Side-chain replacements in an antibody Fv against a plant knottin

A histidine near the end of a short helix marked the modelled binding site on the target, a knottin scorpion toxin-like domain-containing protein from asterids. The reported structures and effects on binding, however plausible, were computed and not measured.

Target sequence: MNPSIMKMFTAMLLVAMCLMANEIGGPMVEARTCETRSHKFKGTCFSDTNCANVCHSEGFPDGKCRGFRRRCFCTRPC

Starting Fv: VH: QVQLVQSGAEVKKPGASVKVSCKAFGYTFTDHEIHWVRQAPGQGLEWVGWINPESGNTNYAQKFQGRVTMTRDTSISTAYMELSRLRSDDTAVYYCARAVGTRKSFNIWGQGTMVTVSS VL: DIQMTQSPSSVSASVGDRVTIACRASESILHYLNWYQQRPGKAPQLLIYAARFLQSGVPSRFSGSGSGTDFTLTINSLQPEDFATYYCQQSLNTPFTFGGGTKLEIK

Backbone model:
Amino acid sequence: MNPSIMKMFTAMLLVAMCLMANEIGGPMVEARTCETRSHKFKGTCFSDTNCANVCHSEGFPDGKCRGFRRRCFCTRPC
Amino acid sequence: QVQLVQSGAEVKKPGASVKVSCKAFGYTFTDHEIHWVRQAPGQGLEWVGWINPESGNTNYAQKFQGRVTMTRDTSISTAYMELSRLRSDDTAVYYCARAVGTRKSFNIWGQGTMVTVSS
Amino acid sequence: DIQMTQSPSSVSASVGDRVTIACRASESILHYLNWYQQRPGKAPQLLIYAARFLQSGVPSRFSGSGSGTDFTLTINSLQPEDFATYYCQQSLNTPFTFGGGTKLEIK
Repeated sequence: MNPSIMKMFTAMLLVAMCLMANEIGGPMVEARTCETRSHKFKGTCFSDTNCANVCHSEGFPDGKCRGFRRRCFCTRPC
Repeated sequence: QVQLVQSGAEVKKPGASVKVSCKAFGYTFTDHEIHWVRQAPGQGLEWVGWINPESGNTNYAQKFQGRVTMTRDTSISTAYMELSRLRSDDTAVYYCARAVGTRKSFNIWGQGTMVTVSS
Repeated sequence: DIQMTQSPSSVSASVGDRVTIACRASESILHYLNWYQQRPGKAPQLLIYAARFLQSGVPSRFSGSGSGTDFTLTINSLQPEDFATYYCQQSLNTPFTFGGGTKLEIK
């Protein structure tokens, strides 16, 4: 493809992405997930639902059981 | 940019089938479930089902069981919803959405595909 | 199936007003409650998840509260761009049912 034509397509694509990014929030970029071990959860973690509920009381939007030892980890976007 | 792009509008007759595609961009397709939600004209949102793109496992709302099939092709990061034995009350916009976390929040939606079923 | 009931079905309000929308589940859904905004002719967009956490990029005038069966979405200082239909959705058990929607009209 001609380099000038490629630059034109790239510029048009960038403008289109900017226009789409101005709806509710800024650009739609993938957020990372940060984890910390729950300090309120007791015992072995077998239910993501139970973990998420305990994490909610700790100020985290979500939680999941994971690892060989089945521990509850609280998660948030970061 | 993270986005979902759906196939174009379809016009079908009663008894036919429709297959809607949903292509994912800007994230690892196999990391998140794809859910399908429909909206009849002037009506609310209705959950149809989901597919896990990694395993191919699915879960369908009971009212669609036996008529809906959800599939995916991981090589092109695309999910599909096929609805068979169409009738006029299947006329709706069909959305795909990406669910995240154990809360299954739909943080990215496709633009929607209008499916019209008429004689 | 878990039934989700929204009220009111529609509301008219002025720019600058506080608007509160209610959502009730037929059984406890803990904090598995998401809120979506849908502008006319557009796909829905996520506002709030886990009952009270704002999605990235959502203005702080939106807030959510509640747990169990009773939830609210509050818009403080209504803006013209908030003219839309709002849906709650439970995500505890399939089918992940939506409320019937609340249409917000600006006077």

Binder residues carry the prefix H: (heavy chain) or L: (light chain), and target residues carry none. Numbering is sequential along each chain.

In the starting model, that histidine, H56, was surrounded by L:H31, L:A50, L:R52 and L:F53, the last of which also covered the G59–P61 loop. In CDR-H3, H:T102 and H:R103 reached both the helix and the strand residue D62. On a separate loop, H:R98 formed a salt bridge with E30, and H:V2 made a backbone hydrogen bond with M28.

(1) H:Y27N/H:G101R scored far below the starting design. H:Y27 had only grazed E30, as H:G101 had D62, and the variant could not be placed reliably on the target. Such light contacts did not explain the loss, although either replacement may have altered the shape of its loop.

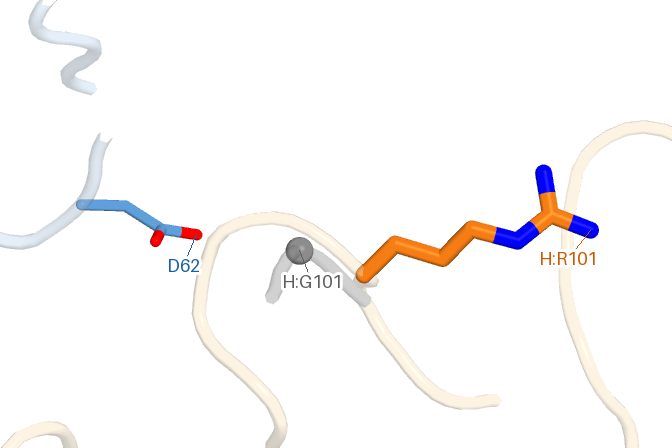
H:G101R near D62, overlaid on the earlier pose, with the old residue gray, the new one orange and the target blue. These views use one predicted model apiece and draw its polar contacts as dashes; the text follows the consensus of the predictions, so the two can differ.

(2) H:R98N/H:T102N was predicted to be very harmful. H:R98 had paired with E30, while H:T102 had rested against D48 and hydrogen-bonded to D62. No dependable binding mode remained. Neutral asparagine cannot form the salt bridge and lacks threonine's methyl group, so either change could have contributed.

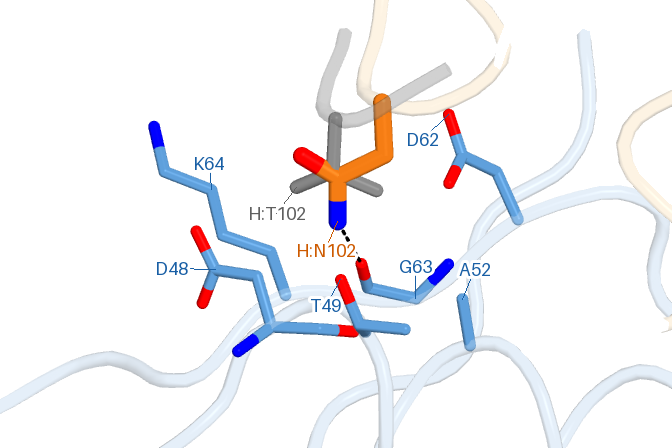
H:T102N among D48, T49, A52 and D62–K64.

(3) With H:R103T/L:Y32F, predicted affinity increased, and this variant became the running best. H:T103 gave up the arginine's hydrogen bonds to the backbone of A52 and P61 but stayed against D62. In CDR-L1, L:F32 kept the contact with T49 and added A52. Nearby, H:T102 also gained A52 and traded a hydrogen bond to D62 for one to the G63 backbone. Removing a long side chain and a hydroxyl may have allowed a closer fit to the helix, but the two effects were not separated.

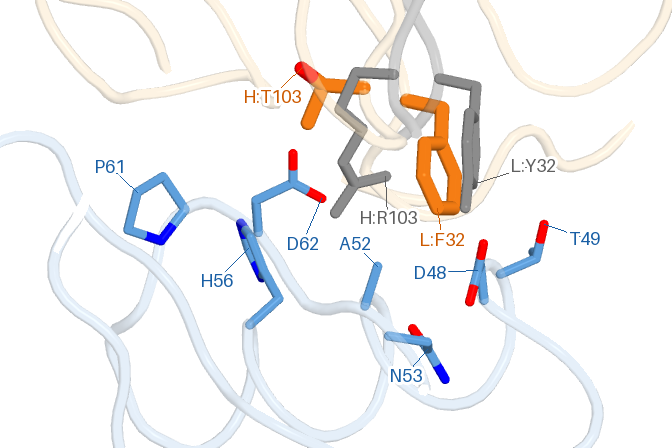
H:R103T/L:Y32F with target residues including T49, A52, P61 and D62.

(4) H:N107D/L:H31F scored far below the running best. H:N107 had lain against M28, and L:H31 against N53 and H56; the variant's placement was uncertain. A charge beside methionine or a nonpolar ring beside polar helix residues could each have been unfavorable.

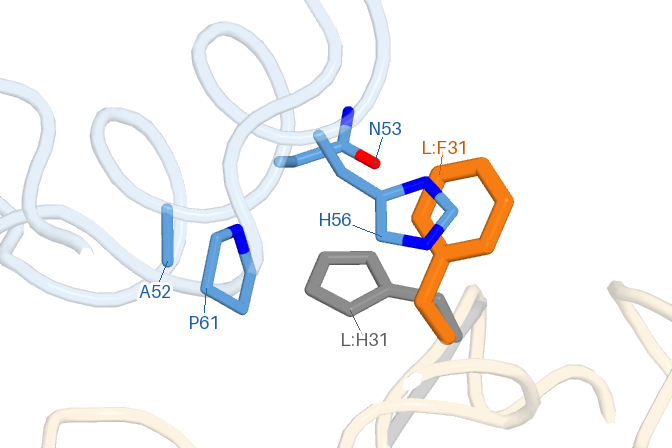
L:H31F overlaid on the earlier pose, near A52, N53, H56 and P61.

(5) L:H31R sharply decreased predicted affinity. The histidine had packed against N53 and H56, whereas arginine yielded no credible complex. The longer, charged side chain was apparently hard to accommodate in this design.

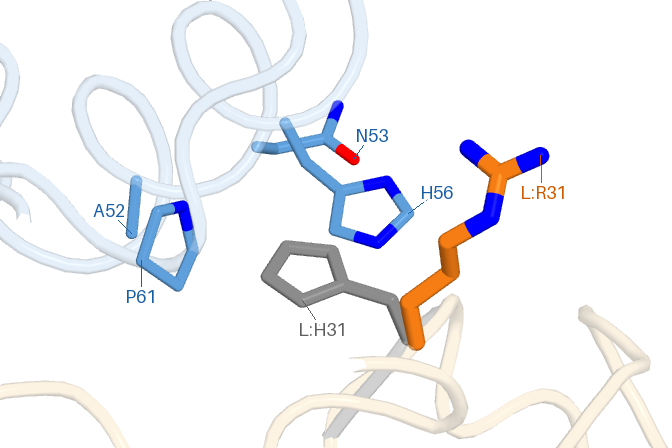
L:H31R overlaid on the earlier pose, near A52, N53, H56 and P61.

(6) L:H31M was predicted to be strongly harmful. Methionine put a flexible, nonpolar chain in place of the ring that met N53 and H56, and no reliable pose emerged. Because methionine is neutral, added charge alone could not explain the losses seen at this position.

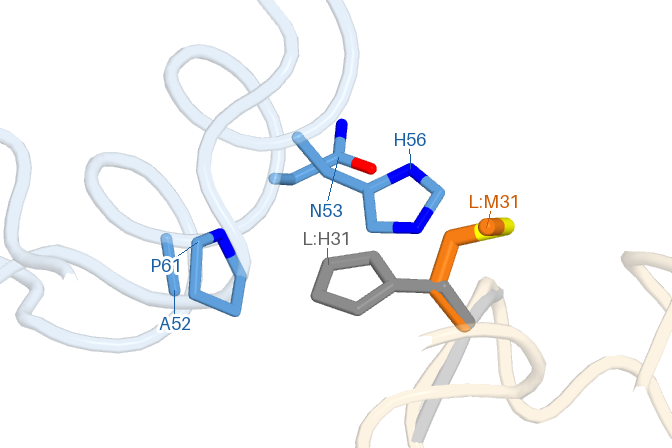
L:H31M overlaid on the earlier pose, near A52, N53, H56 and P61.

(7) For L:Y49K/L:R52Y, predicted affinity decreased steeply. The framework residue L:Y49 had contacted P61, and L:R52 in CDR-L2 had hydrogen-bonded to both the backbone and side chain of H56. The new contacts could not be assigned. Losing those bonds or placing a charge beside proline might have been responsible.

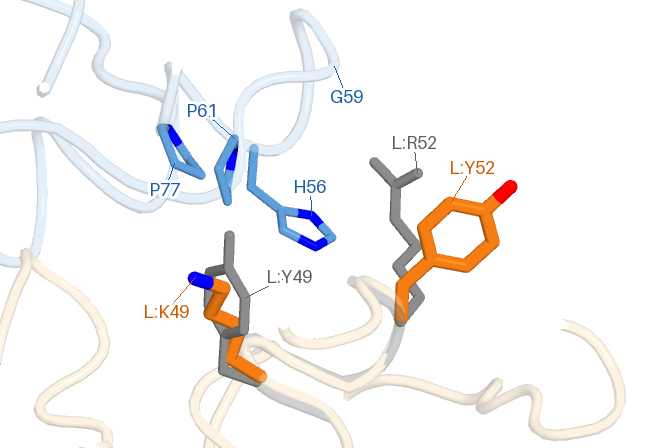
L:Y49K/L:R52Y overlaid on the earlier pose, with H56, G59, P61 and P77.

(8) H:N107S was predicted to be harmless but brought no gain and was not kept. The shorter serine lost contact with M28, as did the packing of H:V2, and a salt bridge between L:K42 and E23 disappeared. These peripheral contacts appeared to matter little.

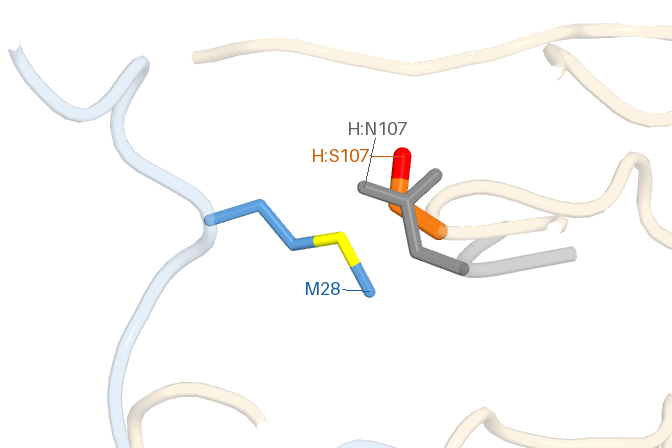
H:N107S beside M28.

(9) H:T103V/L:F32I scored about level with the running best and was not carried forward. H:V103 still lay against D62 and gained a hydrogen bond to it through its own backbone. L:I32 only brushed T49, where phenylalanine had covered T49 and A52. A gain at one position may have offset a loss at the other.

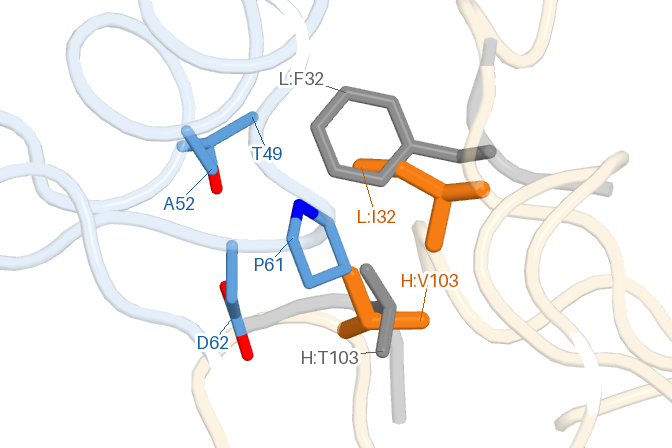
H:T103V/L:F32I with T49, A52, P61 and D62.

(10) L:R52G/L:L92A scored below the running best. Glycine removed the packing and hydrogen bonds of L:R52 at H56, and alanine removed the marginal contact of L:L92 with T49. The loss at H56 seemed the likelier cause, although neither replacement was tested alone.

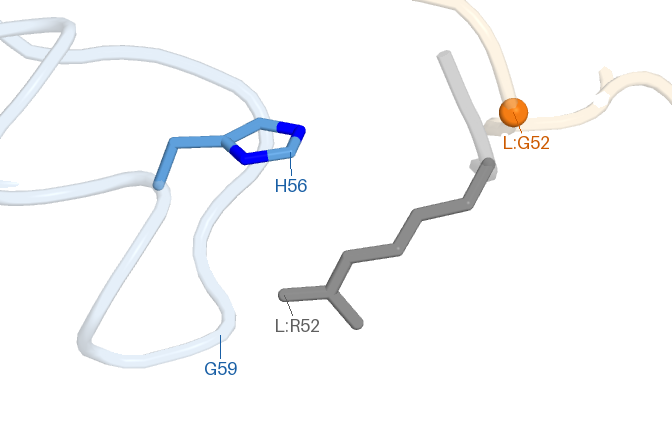
L:R52G beside H56 and G59.

(11) L:Y49V was predicted to be helpful and joined the running best. Valine scarcely reached P61, against which the tyrosine had packed. Elsewhere, hydrogen bonds formed from H:T103 to D62 and from L:H31 to N53, and L:F53 came against H56, while some outlying contacts with M28 and E23 were lost. The smaller framework side chain may have let the neighboring loops settle onto the center of the site.

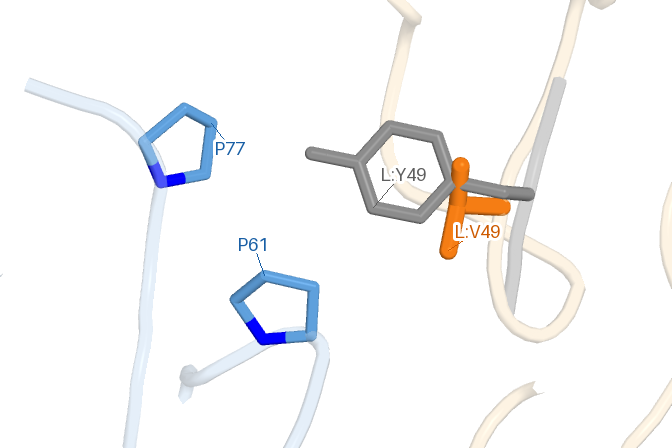
L:Y49V with P61 and P77.

(12) L:F53Y greatly decreased predicted affinity. The phenylalanine had nestled against H56, G59, F60 and P61, but the tyrosine variant had no well-defined pose. As only a hydroxyl was added, this niche probably lacked either room or a hydrogen-bond partner for it.

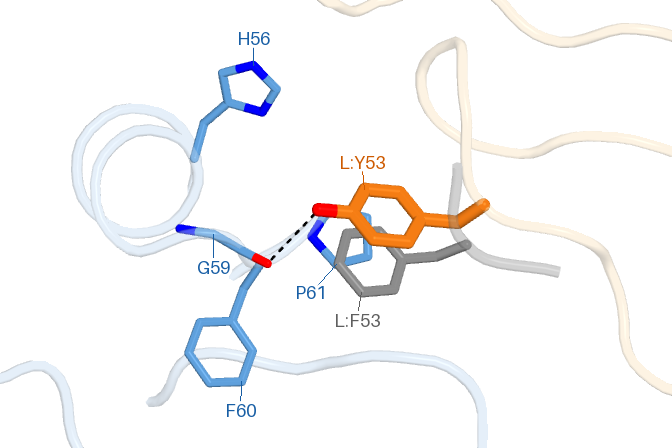
L:F53Y with H56, G59, F60 and P61.

(13) H:I108F/L:F53Y scored far below the running best, again without a trustworthy complex. H:I108 had made only glancing contact with P27. Enlarging it did not rescue L:F53Y, which had been enough to cause a large loss by itself.

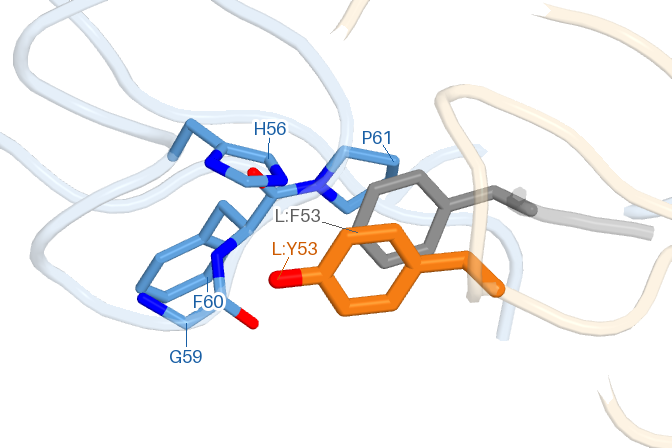
The L:F53Y replacement of this pair, with H56 and G59–P61.

(14) L:F32V was predicted to be very harmful. Valine held no steady contact where the ring had covered T49 and A52, and the binder shifted. H:T103 lost its packing and hydrogen bonds with D62, although H:T102 gained a bond there. The ring's contact with the helix may therefore have helped to position CDR-H3 as well.

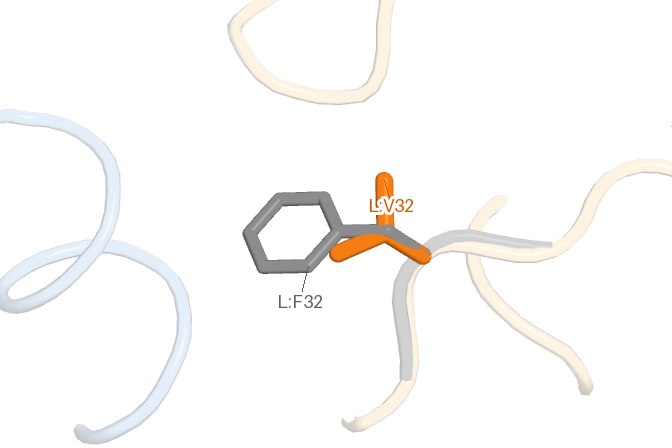
L:F32V with the earlier binder overlaid on the variant's pose and no target residue close enough to draw.

(15) L:H31R increased predicted affinity and was retained. Arginine stayed against H56 but gave up the histidine's contacts with N53, which L:F32 now touched. H:T103 lost its packing on D62 but gained hydrogen bonds to H56 and the P61 backbone, while L:A50 and L:R52 each lost a bond to H56. The same replacement had scored very poorly in variant 5, and the two backgrounds differed only by L:Y49V. The smaller valine plausibly allowed a rearrangement that tyrosine had blocked.

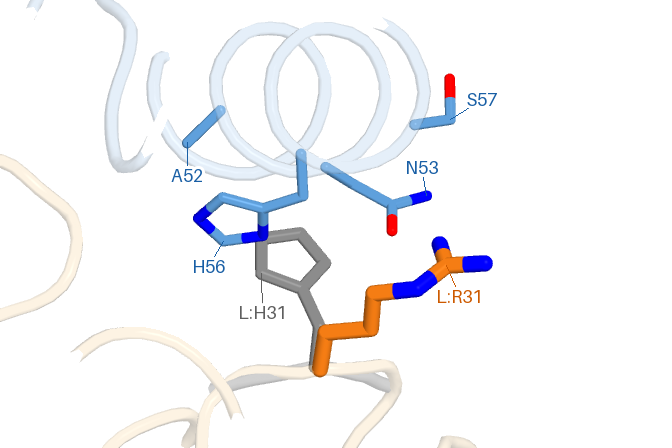
L:H31R with A52, N53, H56 and S57.

(16) L:T94K left predicted affinity essentially unchanged and was not adopted. Neither threonine nor lysine at this CDR-L3 position made a lasting contact with the target, consistent with a location outside the interface.

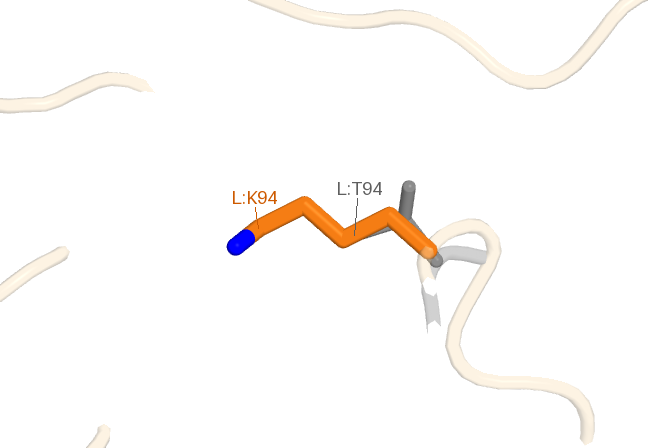
L:T94K, with no target residue close enough to draw.

The best design overall was variant 15, which carried H:R103T/L:H31R/L:Y32F/L:Y49V. It scored far above the starting design, and its interface was predicted with confidence.

Final Fv: VH: QVQLVQSGAEVKKPGASVKVSCKAFGYTFTDHEIHWVRQAPGQGLEWVGWINPESGNTNYAQKFQGRVTMTRDTSISTAYMELSRLRSDDTAVYYCARAVGTTKSFNIWGQGTMVTVSS VL: DIQMTQSPSSVSASVGDRVTIACRASESILRFLNWYQQRPGKAPQLLIVAARFLQSGVPSRFSGSGSGTDFTLTINSLQPEDFATYYCQQSLNTPFTFGGGTKLEIK

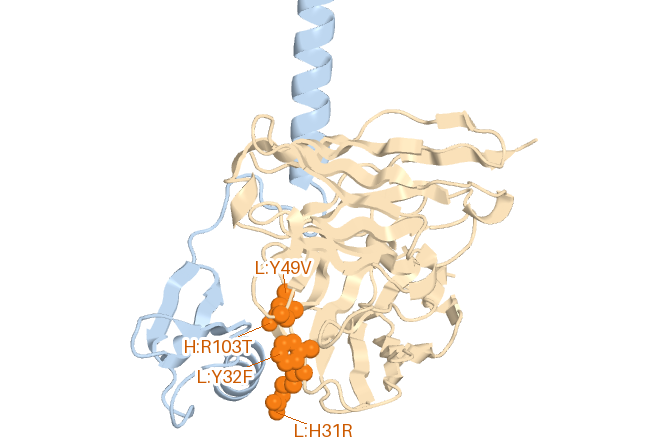
The final complex, with the target pale blue, the binder pale orange and the side chains that differ from the start as orange spheres.

Taken together, the predictions favored phenylalanine at two positions: L:F32 along the helix face of T49, A52, N53 and H56, and L:F53 against the G59–P61 loop. Short polar side chains suited CDR-H3, where H:T102 and H:T103 hydrogen-bonded to the P61–G63 stretch and H:T103 also reached H56, although H:T103V was tolerated together with L:F32I. The best design kept arginines at H:R98, for the salt bridge with E30, and at L:R52, for the backbone of H56; both had been replaced only in double variants. A small nonpolar residue, L:V49, was preferred near P61, and L:R31 was favored against H56 only in its presence.

The predictions argued against adding a hydroxyl to L:F53, shrinking L:F32 to valine, or replacing L:H31 while L:Y49 remained. Peripheral packing on M28 and the salt bridge to E23 appeared expendable, and changing L:T94, away from the target, brought no predicted benefit.